Side-chain replacements in a minibinder designed against an Aquimonas DUF3224 protein

The target is a DUF3224 domain-containing protein from Aquimonas.

Target sequence: MRQPDGSRTFSADDAFRFAMRASALAVMLCAGAAMPARAADRPLKDSEMKTISGRFEVKLTPEPGELDAEGIASFRLDKRYEGALTAEAKGLMTAHHATIAGSAGYVAIERVRGTLDGRSGSFVLQHNGLMWGETRQLSIEVIPDSAEGELAGLRGRMGIRIEDGAHFYDFEYSLPTQ

Starting minibinder: MKELIKKIKKKMQILFQVMFGGGQVSEKGSKIEEDDDDIYYYNPTEEEFKEAQKELAELLKKLRKLQ

Here is the predicted structure of the unmutated complex.
């Protein structure tokens, strides 16, 4: 275990604990619309949903903002996704941390550009995150109709896990029936 | 005020990167940055992460008092 400057390093136990907490917050909360009941109609089915997983990295760059004094901070977001989703993303994040330790929230919009299961294109993700105490609530969803290229019609939601100090995504998605 | 806001944003950057994915230095270990009597943890233990959250909360209390 390495300790630069005599400080502690992030242990595997710490990463495991964070991953468990992040996973609990990443549960997809989309409510589906009522489906037509006729047998001859083909409702959009969960059987067309596929889940893929991989690693990602994020870099936040603080930006000056007119609302900094109100406790509303702005960051530029850059991500790299690896795995079945191989892509780069750029976006904006707006966040607030309260005066109670660990109470915070953020929203973000990011455009993801690359390949998903061999299909090339782009799509836009919307983030909504809340944190307090040991609770994390995180929703990351594809904005409907934001996808382009071979990904046109993409729907989906993303979860985040932290394992052994690394960050992983779980992306549940569907494409129109081909 | 500007220095306080800068410090707040730096701590938020690091905390949110830890929570939502920043690369970890796996083979070189953690990096600690000390600036203006502040310590920034890039690979914190759970206790260090909680302490950083407390420090951020205190800075935000200070910011609100200046308004």
């Amino acid at each position: 275990m390495r300790q630069p400057d005599g400080s502690r390093t992030f242990s595997a136990d710490d990463a495991f604990r964070f991953a468990m907490r992040a996973s609990a917050l990443a549960v997809m909360l989309c409510a589906g619309a009522a489906m037509p009941a006729r047998a001859a109609d083909r409702p959009l089915k969960d059987s067309e949903m596929k889940t893929i997983s991989g690693r990602f990295e994020v870099k936040l760059t603080p930006e000056p903002g007119e609302l900094d004094a109100e406790g509303i901070a702005s960051f530029r977001l850059d991500k790299r996704y690896e795995g079945a989703l191989t892509a780069e993303a750029k976006g904006l994040m707006t966040a607030h941390h309260a005066t109670i330790a660990g109470s915070a929230g953020y929203v973000a919009i990011e455009r993801v550009r690359g390949t998903l299961d061999g299909r090339s294109g782009s799509f836009v993700l919307q983030h909504n995150g809340l944190m307090w105490g040991e609770t994390r609530q995180l929703s990351i969803e594809v904005i409907p109709d934001s996808a382009e290229g071979e990904l046109a019609g993409l729907r989906g939601r993303m979860g985040i896990r932290i394992e052994d100090g690394a960050h992983f995504y779980d992306f549940e998605y569907s494409l129109p029936t081909q | 005020m500007k220095e306080l806001i800068k410090k707040i944003k730096k701590k938020m950057q690091i905390l949110f990167q830890v929570m939502f994915g920043g690369g970890q230095v796996s083979e070189k270990g953690s990096k600690i940055e000390e600036d203006d009597d502040d310590i920034y943890y890039y690979n914190p233990t759970e206790e260090e992460f909680k302490e950083a959250q407390k420090e951020l909360a205190e800075l935000l209390k200070k910011l609100r008092k200046l308004q």

Every structure and binding outcome described here comes from computation, not measurement.

The first variant combines Gln13Asp and Pro44Asn. Gln13, in the binder's first helix, hydrogen-bonds to the backbone of target Leu60 and packs against target Leu60, Pro62 and Phe75, while Pro44, in a loop, only grazes target Asp14. Predicted binding is sharply reduced. No reliable bound arrangement emerges. Aspartate probably suits this nonpolar patch poorly and cannot donate glutamine's hydrogen bond, although losing the proline may also matter.

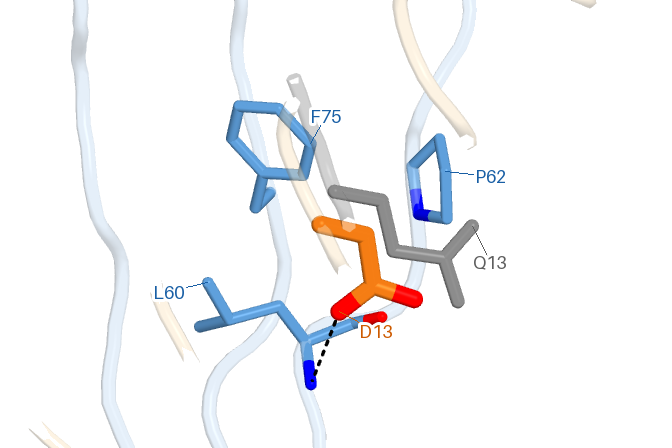
Gln13Asp beside target Leu60, Pro62 and Phe75, with the old side chain in gray, the new one in orange and target residues in blue. Dashes in these pictures mark polar contacts in a single prediction; the discussion ignores those that don't recur across predictions.

Val25Thr, in a binder loop, is next paired with Asp35Glu, in the first strand. Neither original residue has a lasting contact with the target. Predicted binding is essentially unchanged. Thr25 just brushes target Arg55, Glu35 stays clear of the interface, and the binder shifts, losing its contacts from Gln13 to target Phe75 and from Gln24 to target Gly165.

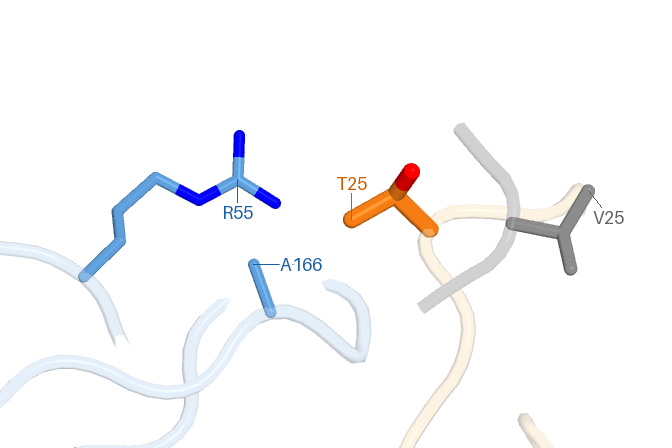
Val25Thr near target Arg55 and Ala166, with the old binder overlaid on the new pose.

Val25Thr is then tested alone, exchanging the non-contacting valine for a polar residue of similar shape. The modelled interface scarcely changes in quality. Thr25 forms no steady contact, and a shift in position costs some packing by binder Ile5, Lys9 and Gln24 with no evident penalty.

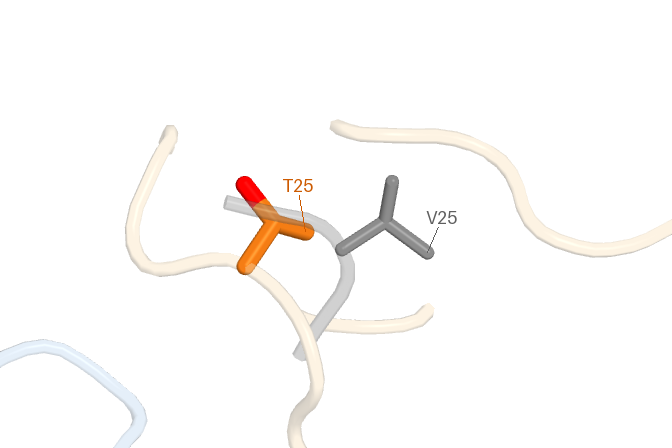
Val25Thr, with no target residue near enough to be drawn.

Glu48Pro and Leu56Glu both fall in the binder's second helix, where Glu48 makes no regular target contact and Leu56 rests against target His97. This variant is about as good a predicted binder as the starting design. Glu56 still packs against His97 and adds a hydrogen bond to it, while Pro48 stays out of contact. Histidine can accommodate polar as well as nonpolar neighbors, which may explain the tolerance, though a gain there could be masking the strain of a proline in a helix.

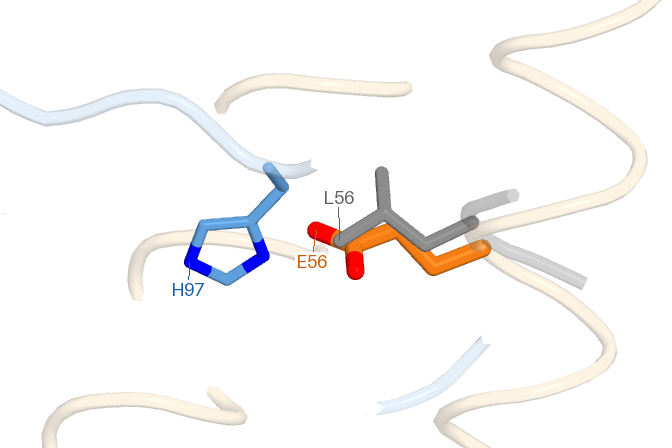
Leu56Glu beside target His97.

Met12Asn alters a first-helix residue that lies against target Ala73, Ala95 and His96. The replacement is predicted to destabilize the complex. Asn12 retains only Ala73, and as the binder moves, its Gly21 loses a backbone hydrogen bond to target Val58. A short polar side chain seems unable to cover the surface that the long, flexible methionine spans.

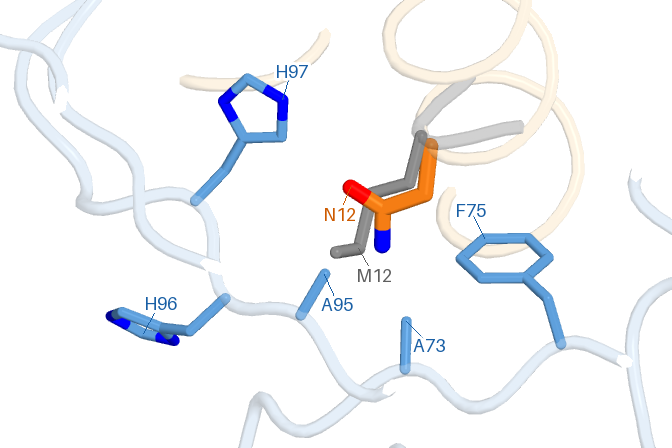
Met12Asn among target Ala73, Phe75, Ala95, His96 and His97.

Another variant carries Phe16Lys and Gln67Ile. Phe16, in the first helix, sits among target Met93, Ala95, Tyr106 and Met131, and the binder's terminal Gln67 hydrogen-bonds to the backbone of target Ala69. The modelled interface deteriorates severely, and the binder can no longer be placed with confidence. Putting a charge into a hydrophobic pocket is the likelier cause, but isoleucine also lacks the amide of Gln67, and the two effects are not separated.

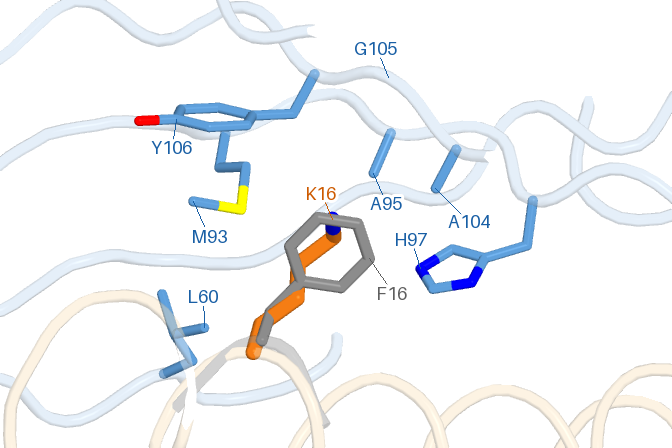
Phe16Lys near target Met93, Ala95, His97 and Tyr106.

Phe16Tyr adds a hydroxyl to the ring in that pocket and comes with Lys28Tyr, at a loop position away from the target. The result is a poorer predicted binder. Tyr16 keeps its packing on target Met93, Ala95 and Tyr106 and hydrogen-bonds to the backbone of target His96, but it loses Met131 as the binder shifts. Since Tyr28 touches nothing on the target, the hydroxyl is the main suspect, perhaps because satisfying it displaces the ring.

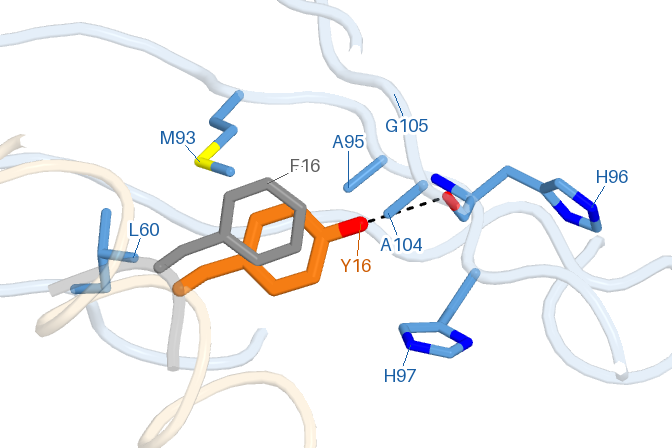
Phe16Tyr near target Met93, Ala95, His96 and His97.

Ile32Leu changes a binder loop residue that has no consistent target contact. Predicted binding stays about the same. Leu32 also remains off the interface, and although the binder settles differently, bringing its Met19 against target Arg136, the choice between these isomers appears unimportant.

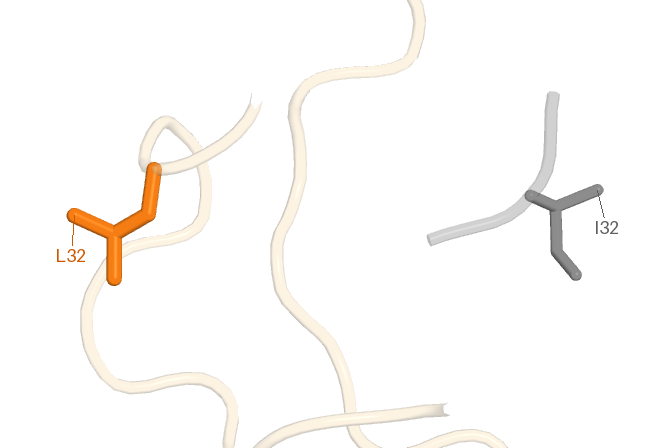
Ile32Leu, with the old binder overlaid on the new pose and no target residue close enough to show.

Lys9Glu is combined with Gln24Thr. Lys9, in the first helix, forms a salt bridge with target Asp68, hydrogen-bonds to the backbone of target Glu63 and packs against Asp68 and Ala73; the binder's loop residue Gln24 touches target Gly165. Together the replacements are predicted to impair binding. Glu9 lies against target Pro64 with its negative charge close to Asp68, and Thr24 is out of contact. Turning an attraction into a repulsion plausibly accounts for much of the decline.

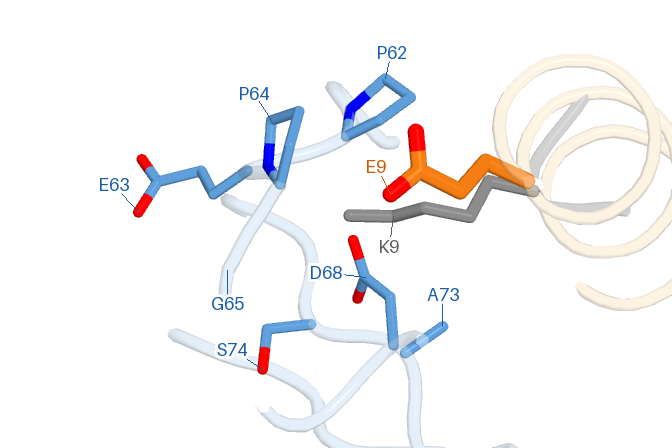
Lys9Glu near target Glu63, Pro64, Asp68 and Ala73.

Lys9Gln, made alone, substitutes a neutral amide for the charge that pairs with target Asp68. Predicted binding is reduced. Gln9 hydrogen-bonds to Asp68 and packs against target Pro62 and Pro64, but the salt bridge and the bond to target Glu63 are gone. Avoiding repulsion is apparently not enough, as this acidic loop seems to favor a positive partner.

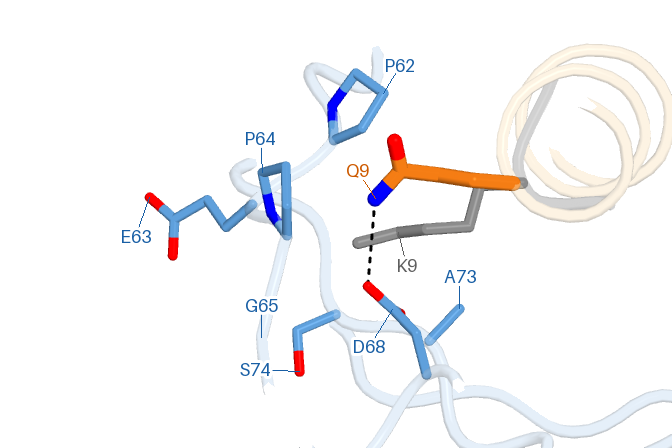
Lys9Gln near target Pro62, Glu63, Pro64 and Asp68.

Phe20Leu and Gly21Gln change neighbors at the end of the first helix. Phe20 packs against target Tyr106, Met131 and Leu138, and the backbone of Gly21 hydrogen-bonds to target Val58 and His167. The modelled interface improves, and this variant becomes the best design so far. In a shifted pose, Leu20 fits among target Val58, Leu60, Leu77, Met93 and Tyr106, Gln21 rests against His167, and binder Gln17 moves its hydrogen bond from the backbone of Leu60 to that of Val58. Leucine may seat more easily in this hydrophobic hollow, and glutamine generally favors a helix more than glycine does, but neither replacement can be credited alone.

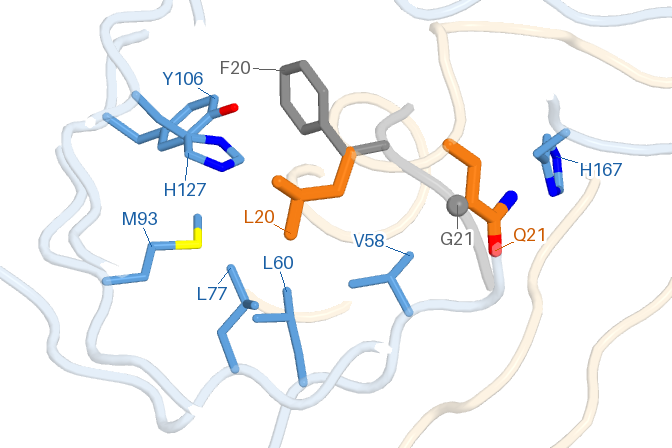
Phe20Leu and Gly21Gln among target Val58, Leu60, Leu77, Met93, Tyr106 and His167.

Val25Thr and Asp35Glu are now retested on the design carrying Leu20 and Gln21, where Val25 and Asp35 still have no steady target contact. This time predicted binding is improved, and both replacements are kept. Neither new side chain engages the target, so direct contacts do not explain the gain. Elsewhere, binder Gln24 acquires a hydrogen bond to the backbone of target Ile162 and binder Asn43 packs against that residue, suggesting an indirect effect that depends on the surrounding sequence.

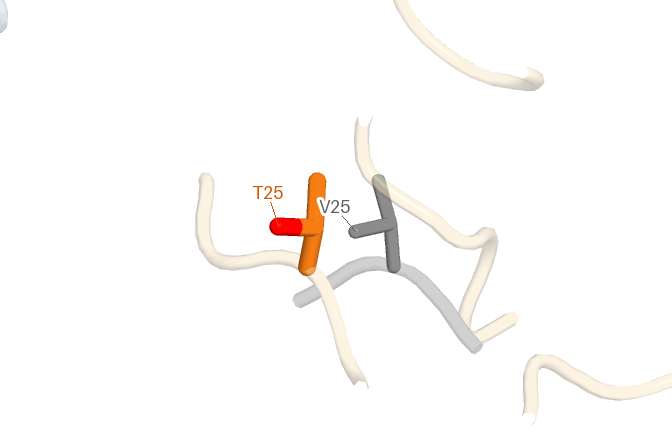
Val25Thr, with no target residue within drawing range.

Phe16Leu and Gln24Trp follow. In the best design so far, Phe16 contacts target Met93, Ala95, His96, Ala104, Gly105 and Tyr106, while Gln24 hydrogen-bonds to the backbone of target Ile160 and Ile162 and packs against Arg161 and Ile162. The pair is predicted to destabilize the complex. Leu16 reaches target Phe75 and His97 but gives up His96, Ala104 and Gly105, and Trp24 merely skims Ile162. A poorer fit in the pocket, the lost hydrogen bonds, or both could be responsible.

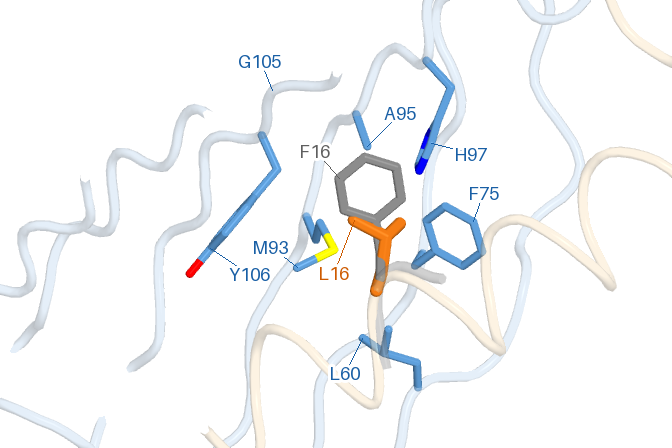
Phe16Leu near target Phe75, Met93, Ala95, His97, Gly105 and Tyr106.

Phe16Tyr returns at the same pocket, now with Asp38Leu. Asp38, in the binder's second strand, packs against target Lys59 and Thr61, forming a salt bridge with the former and a hydrogen bond with the latter. This variant is a much poorer predicted binder. Tyr16 hydrogen-bonds to the backbone of target His96 and His97 but loses Gly105 and Tyr106, and Leu38 keeps only the packing on Thr61. The hydroxyl again seems to draw the ring out of place, and losing the polar contacts of Asp38 probably adds to the cost.

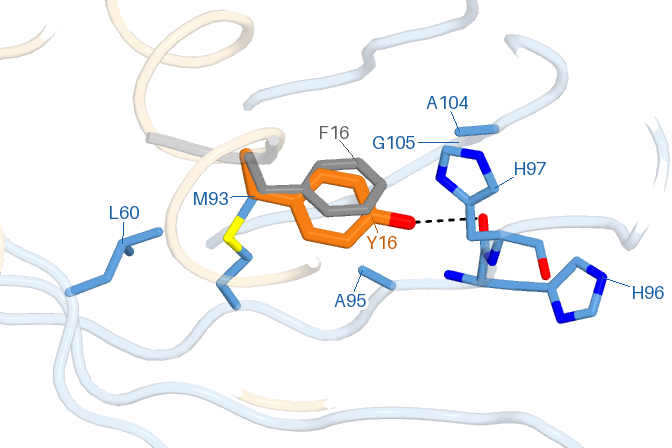
Phe16Tyr near target Met93, Ala95, His96, His97 and Ala104.

Lys9Leu is paired with Tyr40Glu. Lys9 still bonds to target Glu63 and Asp68 and now also touches target Phe75, while Tyr40, in the second strand, lies against target Lys59. The modelled interface deteriorates. Leu9 packs only against target Leu67, and Glu40 forms no salt bridge with Lys59, making just a glancing contact with target Val58. The outcome fits a need for positive charge at binder position 9, though the missing tyrosine ring may contribute.

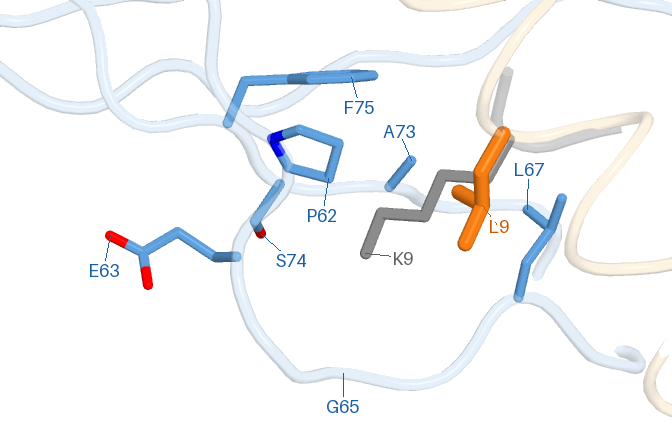
Lys9Leu near target Glu63, Leu67, Ala73 and Phe75.

Gln17Tyr replaces a first-helix residue whose contact is a hydrogen bond to the backbone of target Val58. It is predicted to stabilize the complex and is carried forward. Tyr17 preserves a hydrogen bond to that backbone and adds packing against target Val58 and Leu60, although binder Gln21 and Asn43 each lose a hydrogen bond. The benefit probably comes from covering nonpolar side chains on the target strand while still satisfying its backbone.

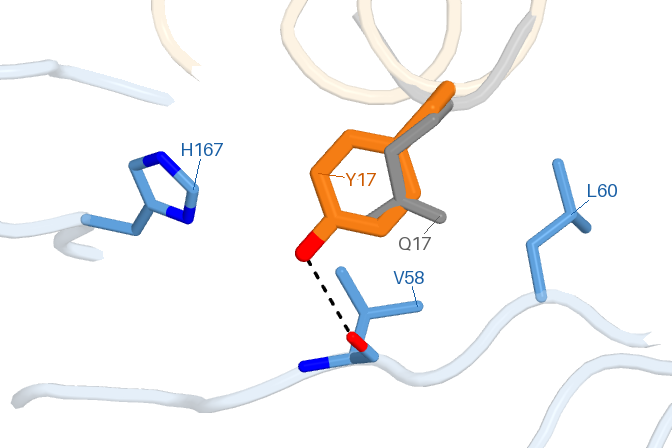
Gln17Tyr beside target Val58, Leu60 and His167, with the old binder overlaid on the new pose.

Tyr40Glu is next combined with Phe49Asp. Tyr40 rests on target Lys59, and Phe49, in the second helix, packs against target Met131 and Arg136. Predicted binding is greatly reduced. The binder shifts, Glu40 makes only marginal contact with target Val58 and Lys59, and Asp49 has no lasting contact. Neither acid pairs with the nearby basic residue, which suggests that the rings matter for their broad packing surfaces, and perhaps for the binder's own fold.

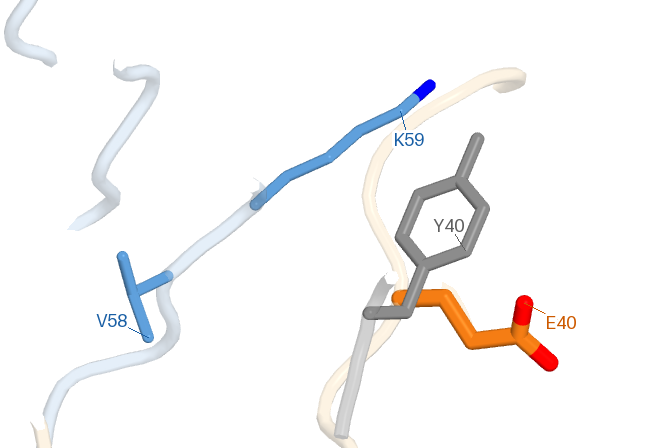
Tyr40Glu near target Val58 and Lys59.

Leu56Ile changes the branching of the second-helix residue that touches target His97. Predicted binding is effectively unchanged, so the leucine stays. Ile56 maintains the contact, while binder Ala57 gains packing on target Ile100 and binder Met12 loses target Phe75. As with glutamate, the position appears permissive.

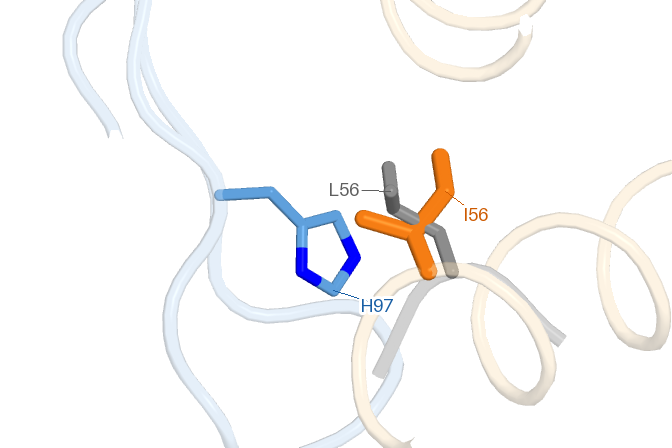
Leu56Ile beside target His97.

The best design overall carries Gln17Tyr, Phe20Leu, Gly21Gln, Val25Thr and Asp35Glu. It is a far better predicted binder than the starting design, and its interface is modelled with confidence.

Final sequence: MKELIKKIKKKMQILFYVMLQGGQTSEKGSKIEEEDDDIYYYNPTEEEFKEAQKELAELLKKLRKLQ

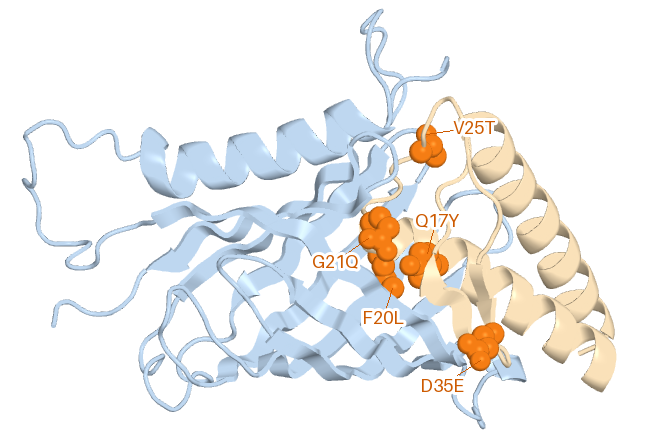
The whole final complex, with the target in pale blue, the binder in pale orange and the side chains that differ from the start as orange spheres.

The predictions favor a binder whose first helix presents a nonpolar face to the target's strands. That face has a long hydrophobic residue at position 12, phenylalanine at 16 against target Met93, Ala95 and Tyr106, and tyrosine at 17 over target Val58 and Leu60. Leucine at 20 and glutamine at 21 are favored as a pair. Around this core, the models prefer a positive charge at binder position 9 for target Asp68, and the best design keeps glutamines at 13 and 24 to bond with the target backbone. It also keeps Asp38 and Tyr40 against target Lys59 and Phe49 against target Met131 and Arg136. Binder positions 32 and 56 accept the changes tried, and Thr25 with Glu35 helps only once Leu20 and Gln21 are present.

The clearest things to avoid, according to the predictions, are removing the charge at binder position 9 and placing a short polar residue at 12. Evidence from paired replacements also argues against lysine, tyrosine or leucine at 16, acids at 13, 40 or 49, threonine or tryptophan at 24, and leucine at 38.